The target was small ribosomal subunit protein eS24 from a Thermoprotei archaeon.

Target sequence: MALNLYNFRRETRGIAMAEAVKTEFKIEILKERDNQLLERKELELIVHHFARGTPRVYDVRQYLASQFKVDINTVYIRKMITEFGVGRSRAEVHIYRSPERARKVEPLHIILKNLPPEERKKKLEELRRSKT

Starting antibody Fv, numbered sequentially along each chain: VH: QVQLQQPGAELVKPGASVKLSCKASGYTFTNTFMNWVKQRPGQGLEWIGNIFPYNGYTNYNERFKSKATLTVDTSSSTAYMQLSSLTSDDSAVYYCAREVYSEEPTFYWGQGTLVTVSA VL: EIVMTQAAPSVPVTPGESVSISCRSSKSLPKIGFFDPLYWFLQRPGQSPQLLIYRGSNRYSGVPDRFSGSGSGTAFTLRISRVEAEDVGVYYCLQDHENVYTFGAGTKLELK

Folding the sequences together gives this model.
């Protein structure tokens, strides 16, 4: 079966959990699927943020980009929903083979949601000007 | 432009500890791993470990777990490696190296710090 | 722990010859994302290492096309066609497994 990356990631997560007791969050991958036609990985994961608030989307993107050794502009959080109570959030993530593929496939509103706030404002202003 | 500044040399006595610094500029310090690499004179490269500055997450080569401790100070964009219980085997050049995550991944290297352990 | 073996500590060559440098891992290297987690570096005397090949087979920008990388799983090869004098130095492979990196011991390329 294509994925027992879940089991691999659980072992990696276990090591990270032990060393990162003092960190802001840890990632647990629940499902991973390769979409060869769209040249992307599709992840369902849990962000464990313990006694801290929900991490910013950009911070989770940075961590995932570092773990997968890819350009951050290939990594997109489609949604991140904090489960009732504090301590964890469920997220859906796409990781593309290249930034060009991401720009072609990922909906613009998801791309914008994944930008830091200042970059999002700047990009929205540029898009408004180019529509006319 | 990315720059990693390391002191050129450190002279230390056996049994002491030393804390090596790597000051980063020209990029967002918190969002890429910082690596540390040892090279004894005339010898090969040995990866010591790395640290993700945003959350302090570390990975170590098992051979260095009892020798090296990696930390960061994000307010000064500086990574640190402390080496403990120094012996002559610890005399080496120590590099910091920042990973870059892009379509064409690479490493930016500091110039290295020569640590000499001498009585 | 993964051990990376470069069996030849040095390789003497004549300019214009082709040479292959081998690197073998103690166990199969799983891909990270889409890519083999293997790099090749050249370190010239007195210099920091410079990247030649990333992701097993991709040449880094500015690296001459006489350098090529191949292999997968446990066995990887750096090929240098038409060796030039400036290719002298020590060649290292580097692997990434679960964010723990291992260098090979290096292979020194020397002119005869």
């Amino acid at each position: 079966m294509a994925l027992n990356l879940y089991n691999f990631r659980r072992e990696t997560r276990g090591i990270a959990m032990a060393e990162a007791v003092k960190t802001e969050f840890k990632i647990e991958i629940l499902k991973e699927r390769d979409n060869q036609l769209l040249e992307r990985k599709e992840l369902e994961l849990i962000v464990h943020h313990f006694a801290r608030g929900t991490p910013r989307v950009y911070d989770v993107r940075q961590y995932l980009a570092s773990q997968f050794k890819v350009d951050i502009n290939t990594v997109y959080i489609r949604k991140m929903i904090t489960e009732f109570g504090v301590g964890r959030s469920r997220a859906e993530v796409h990781i593309y083979r290249s930034p060009e593929r991401a720009r072609k496939v990922e909906p613009l509103h998801i791309i914008l949601k994944n930008l830091p706030p200042e970059e999002r404002k700047k990009k929205l202003e540029e898009l408004r000007r180019s529509k006319t | 432009q990315v720059q990693l500044q390391q002191p050129g040399a450190e002279l230390v006595k056996p049994g002491a500890s030393v804390k090596l610094s790597c000051k980063a500029s020209g990029y967002t310090f918190t969002n890429t791993f910082m690596n540390w690499v040892k090279q004894r004179p005339g010898q090969g490269l040995e990866w010591i470990g790395n640290i993700f500055p945003y959350n302090g997450y570390t990975n170590y080569n098992e051979r260095f777990k009892s020798k090296a401790t990696l930390t960061v100070d994000t307010s000064s964009s500086t990574a640190y490696m402390q080496l403990s219980s120094l012996t002559s085997d610890d005399s080496a050049v120590y590099y910091c190296a920042r990973e870059v995550y892009s379509e064409e991944p690479t490493f930016y290297w500091g110039q290295g710090t020569l640590v000499t352990v001498s009585a | 722990e993964i051990v990376m073996t470069q069996a030849a500590p040095s390789v003497p060559v004549t300019p214009g010859e082709s040479v292959s440098i081998s690197c073998r891992s103690s166990k199969s290297l799983p891909k990270i994302g889409f890519f083999d987690p293997l790099y090749w570096f050249l370190q010239r005397p007195g210099q920091s290492p410079q990247l030649l090949i990333y992701r097993g087979s991709n040449r880094y920008s500015g690296v001459p096309d006489r350098f090529s990388g191949s292999g997968s799983g446990t066995a990887f090869t750096l090929r240098i066609s038409r060796v030039e004098a400036e290719d002298v130095g020590v060649y290292y492979c580097l692997q990434d497994h679960e964010n723990v990196y291992t260098f090979g011991a290096g292979t020194k390329l020397e002119l005869k």

All structures and binding outcomes here were predictions, with no affinity measurements behind them.

Heavy E99Y scored below the starting design. The glutamate had formed a salt bridge with target K69, and the tyrosine variant could not be placed reliably on the target. Replacing the lysine's charge partner with a bulky neutral ring was the likely cost.

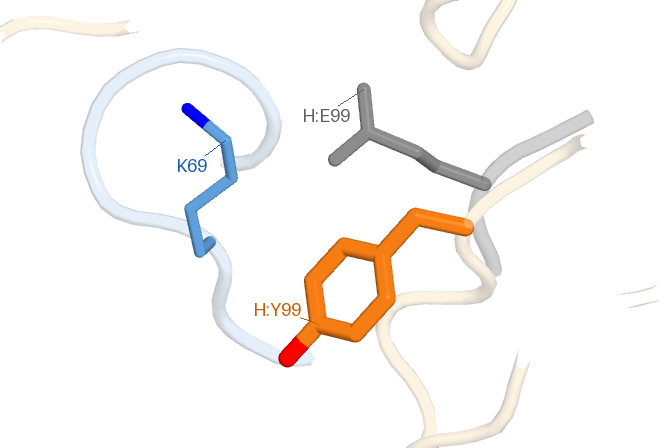
Heavy E99Y beside target K69, with the old side chain gray, the new one orange and the target blue. These views use one predicted model apiece and draw its polar contacts as dashes; some don't hold up in repeat predictions, and the text doesn't count them.

Light F34D was predicted to weaken binding relative to the start. The phenylalanine had rested against target E39, R40, Y96 and R97, whereas the variant's binding mode was uncertain. Despite the nearby arginines, a short carboxylate apparently could not replace a broad ring.

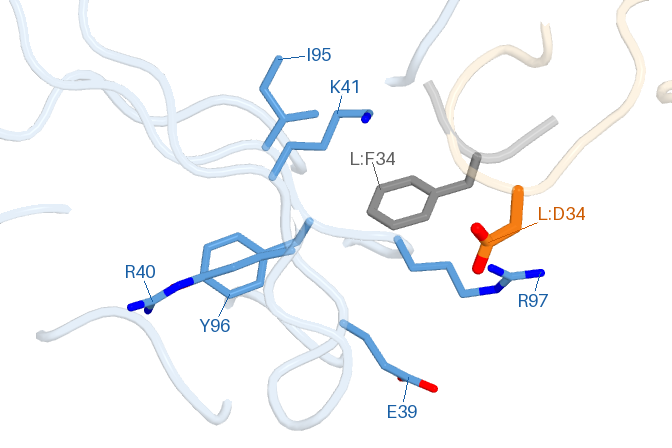
Light F34D overlaid on the earlier pose, near target E39, R40, Y96 and R97.

Heavy F52Y with heavy Y57N gave a large predicted gain and became the working design. Heavy Y52 kept the ring's contacts with target Y63 and S66 and added a hydrogen bond to the Y63 backbone. Heavy 57 traded contact with target A16 for hydrogen bonds to target Y63 and the F25 backbone. The new bonds plausibly outweighed heavy Y101 losing touch with target V70, though neither edit could be credited alone.

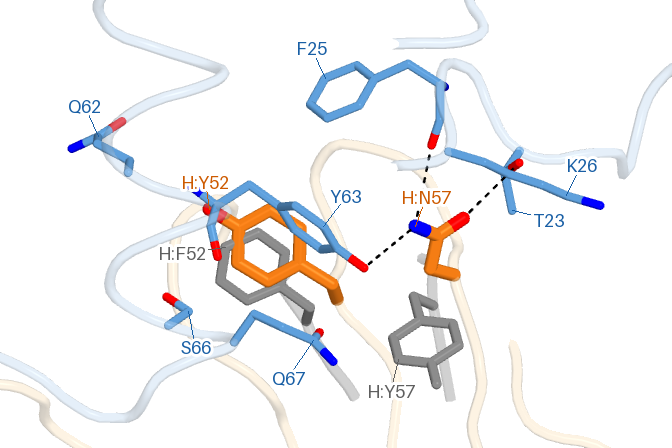
Heavy F52Y and Y57N with target F25, Y63 and S66.

Heavy Y101D with light R55Y scored far below the working design. Heavy Y101 had lain against target S66 and K69, and light R55 had hydrogen-bonded to that lysine's backbone. No dependable complex emerged, perhaps because both supports around the lysine changed at once.

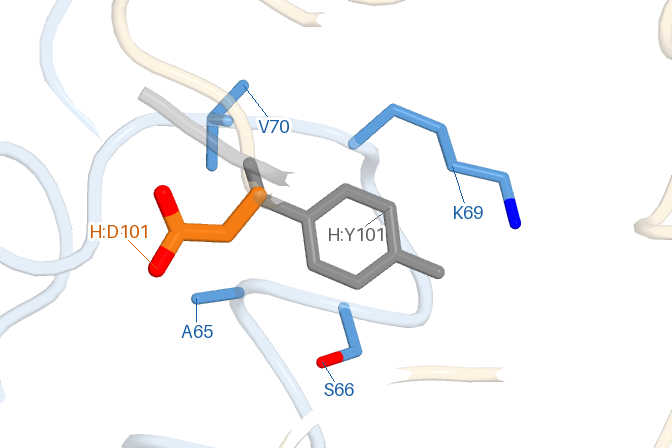
Heavy Y101D overlaid on the earlier pose, near target S66, K69 and V70.

Heavy G56L was predicted to be helpful and was carried forward. Neither glycine nor leucine touched the target consistently. The binder shifted, bringing heavy F33 against target K69 and moving the heavy Y52 ring from target Y63 to Q62, where it also formed a hydrogen bond. Heavy N57 lost its bond to target Y63, and heavy E99 lost its salt bridge. These mixed changes did not clearly explain the gain.

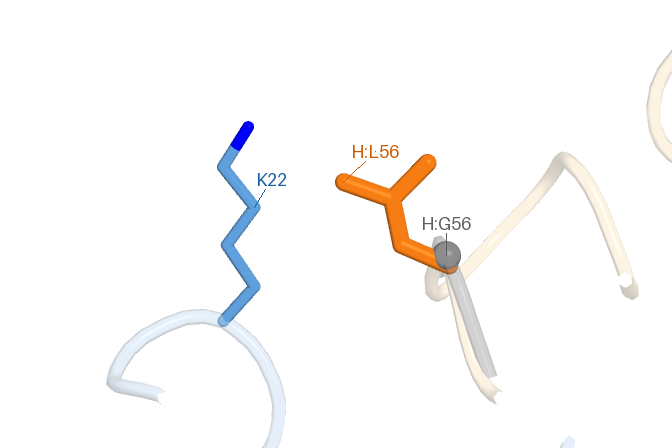
Heavy G56L near target K22, with the old binder overlaid on the new pose.

Light E98S with light V100D brought a predicted loss against the new working design. Neither position held a lasting target contact before or after. Heavy E99 regained its salt bridge with target K69 while light F34 slipped off target K41, leaving the cause unclear.

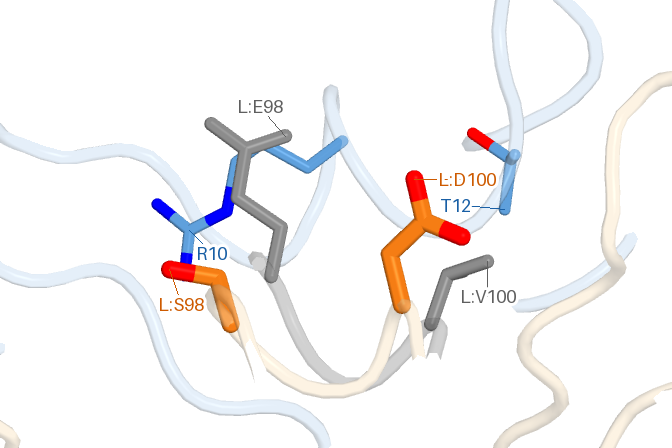
Light E98S and V100D with target R10 and T12.

Heavy F33W with light G33V was predicted to be harmless, scoring about level, and was not kept. The tryptophan retained contact with target S66 and K69 and added a hydrogen bond to the S66 backbone. The valine settled against target K41, F68 and I95, where glycine had only grazed the first two. However, the pose moved and other contacts disappeared, including light F34 with target E39 and light F35 with target R97, possibly cancelling the additions.

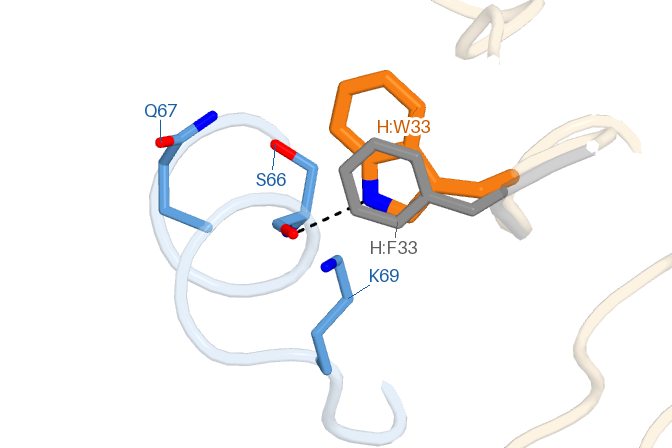
Heavy F33W beside target S66, Q67 and K69.

With heavy Y54D and light F34Y, predicted affinity was lower than the working design's. Heavy Y54 had covered target Y58, D59 and Q62 and hydrogen-bonded to D59; the aspartate instead put a negative charge near that acid, probably repelling it. In the shifted pose, light Y34 hydrogen-bonded to target D34 and the backbone of target E39 and R40, but lacked the phenylalanine's contacts with target K41 and Y96.

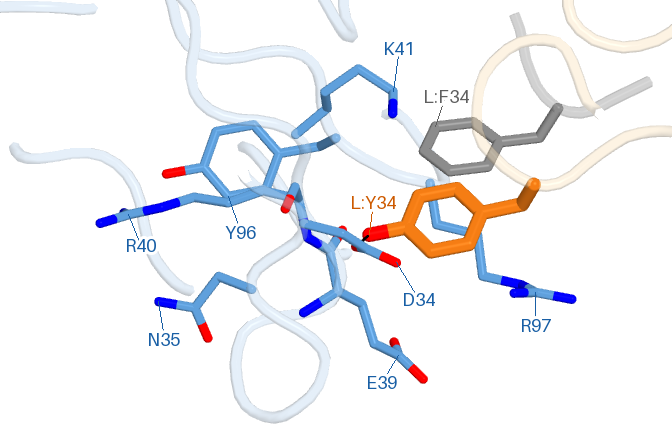
Light F34Y among target D34, E39, R40, K41, Y96 and R97.

Light F34Y with light V100I also scored below the working design. The pose shifted, and the tyrosine again bonded to the backbone of target E39 and R40 while giving up K41 and Y96. Light 100 made no stable contact with either side chain. The repeated pattern suggested that the hydrogen bonds did not repay the lost packing, although light F34Y was never tested alone.

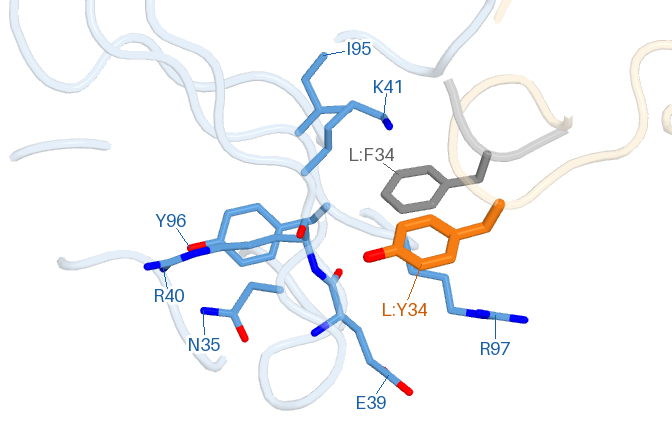
Light F34Y with target E39, R40, K41, I95, Y96 and R97.

Light F35Y with light Y101L was predicted to strengthen binding, and both edits entered the working design. Light Y35 only brushed target R97, against which the phenylalanine had packed, and light L101 gave up a hydrogen bond to target K69 for a glancing contact. As the pose shifted, however, heavy E99 recovered its salt bridge with that lysine, and both heavy E99 and light I32 packed against it. This rearrangement may have supplied the gain, despite lost contacts with target E39 and Q67.

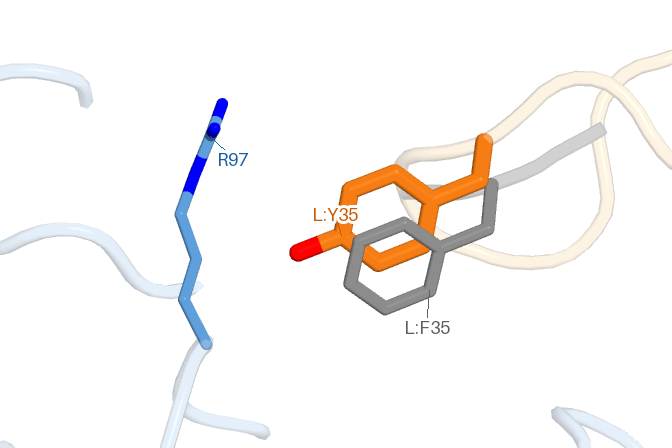
Light F35Y beside target R97.

Heavy N31G was predicted to be harmful. The asparagine had hydrogen-bonded to target Q62, which glycine hardly reached. The binder also moved, and heavy N55 and N57 lost their bonds to target T23, suggesting that heavy N31 helped keep the neighbouring loop aligned on the target.

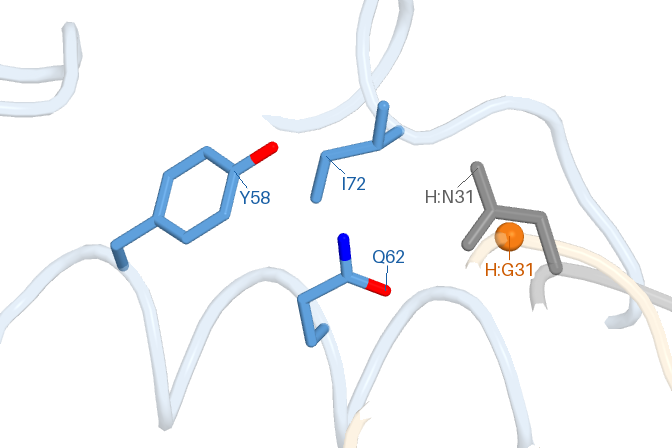
Heavy N31G with target Y58, Q62 and I72.

Heavy Y54F with light F34L produced a large predicted loss, and the complex could not be modelled with confidence. The heavy edit removed the hydroxyl from a tyrosine that had hydrogen-bonded to target D59. The light edit removed a ring that had spanned target R40, K41 and R97. Either change, or both, could have been responsible.

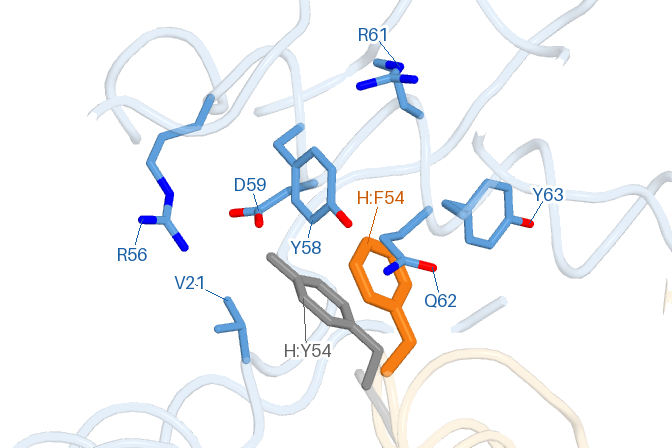
Heavy Y54F overlaid on the earlier pose, near target V21, Y58, D59 and Q62.

Heavy Y52F with heavy E99L scored far below the working design and left the binder's placement unresolved. Phenylalanine lacked the hydroxyl for heavy Y52's bond to target Q62, and leucine lacked the charge for the salt bridge with target K69. Hydrophobic bulk alone seemed insufficient at one or both sites.

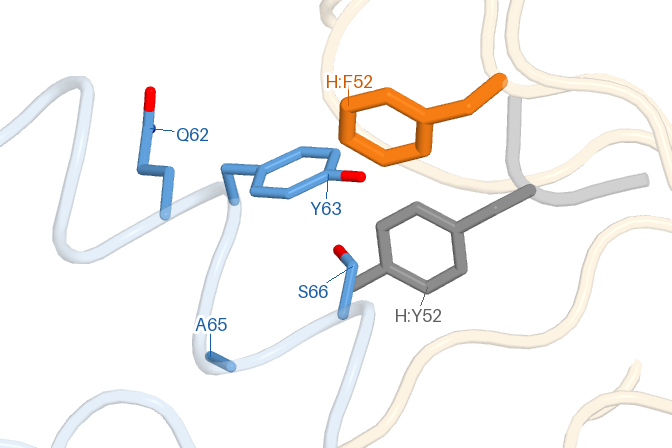
Heavy Y52F beside target Q62, Y63, A65 and S66.

For heavy Y54R with heavy N59Q, predicted affinity was much lower. The arginine formed a salt bridge with target D59 but lost the tyrosine's packing against target V21, Y58 and Q62, along with its backbone hydrogen bond to V21. Heavy 59 had no persistent contact in either form. The shifted pose also broke the bonds from heavy Y52 to target Q62 and heavy N55 to target T23, so charge pairing apparently could not compensate for the ring's wider fit.

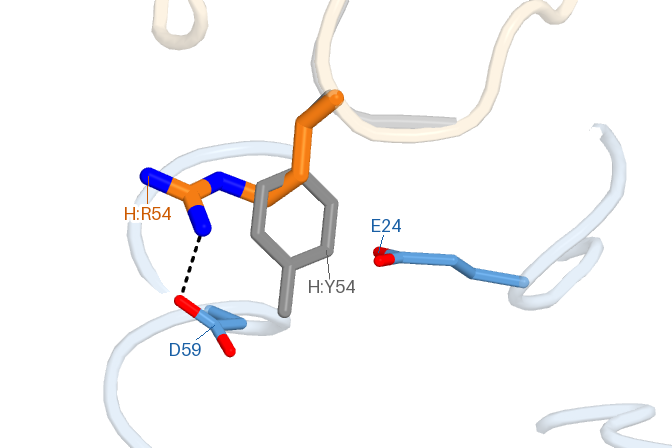
Heavy Y54R near target E24 and D59, with the old binder overlaid on the new pose.

The best design carried heavy F52Y, G56L and Y57N with light F35Y and Y101L. It scored far above the start, and its interface was confidently predicted.

Final sequence: VH: QVQLQQPGAELVKPGASVKLSCKASGYTFTNTFMNWVKQRPGQGLEWIGNIYPYNLNTNYNERFKSKATLTVDTSSSTAYMQLSSLTSDDSAVYYCAREVYSEEPTFYWGQGTLVTVSA VL: EIVMTQAAPSVPVTPGESVSISCRSSKSLPKIGFYDPLYWFLQRPGQSPQLLIYRGSNRYSGVPDRFSGSGSGTAFTLRISRVEAEDVGVYYCLQDHENVLTFGAGTKLELK

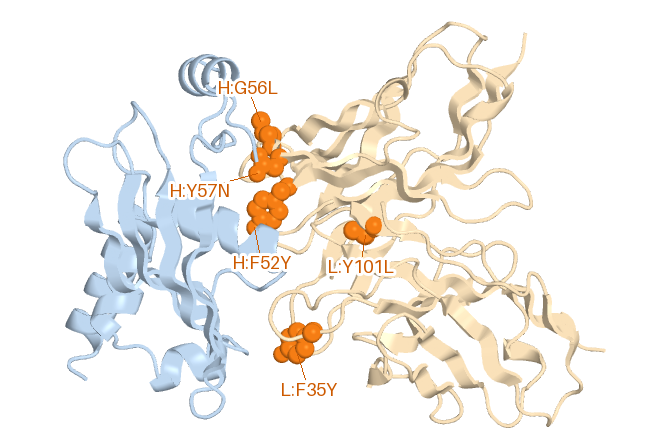
The final complex, with the target pale blue, the binder pale orange and the side chains that differ from the start as orange spheres.

Overall, the predictions favored surrounding target K69 with acids at heavy E99 and light D96, and with aromatic or aliphatic side chains at heavy F33, heavy Y101 and light I32. Along the target helix from Y58 to S66, they favored tyrosines at heavy 52 and 54, each able to pack and hydrogen-bond, with heavy N31 bonding to target Q62. Small amides at heavy 55 and 57 suited target T23, and heavy L56 ended up against target A20. Beside target R40, K41 and R97, phenylalanine remained the preferred residue at light 34.

The predictions disfavored removing the charge at heavy 99, removing the side chain at heavy 31, and swapping interface rings for aspartate. Every variant that replaced heavy Y54 or light F34 scored lower, though most carried a second edit. Added hydrogen bonds or salt bridges often brought no predicted gain when existing packing was lost with them.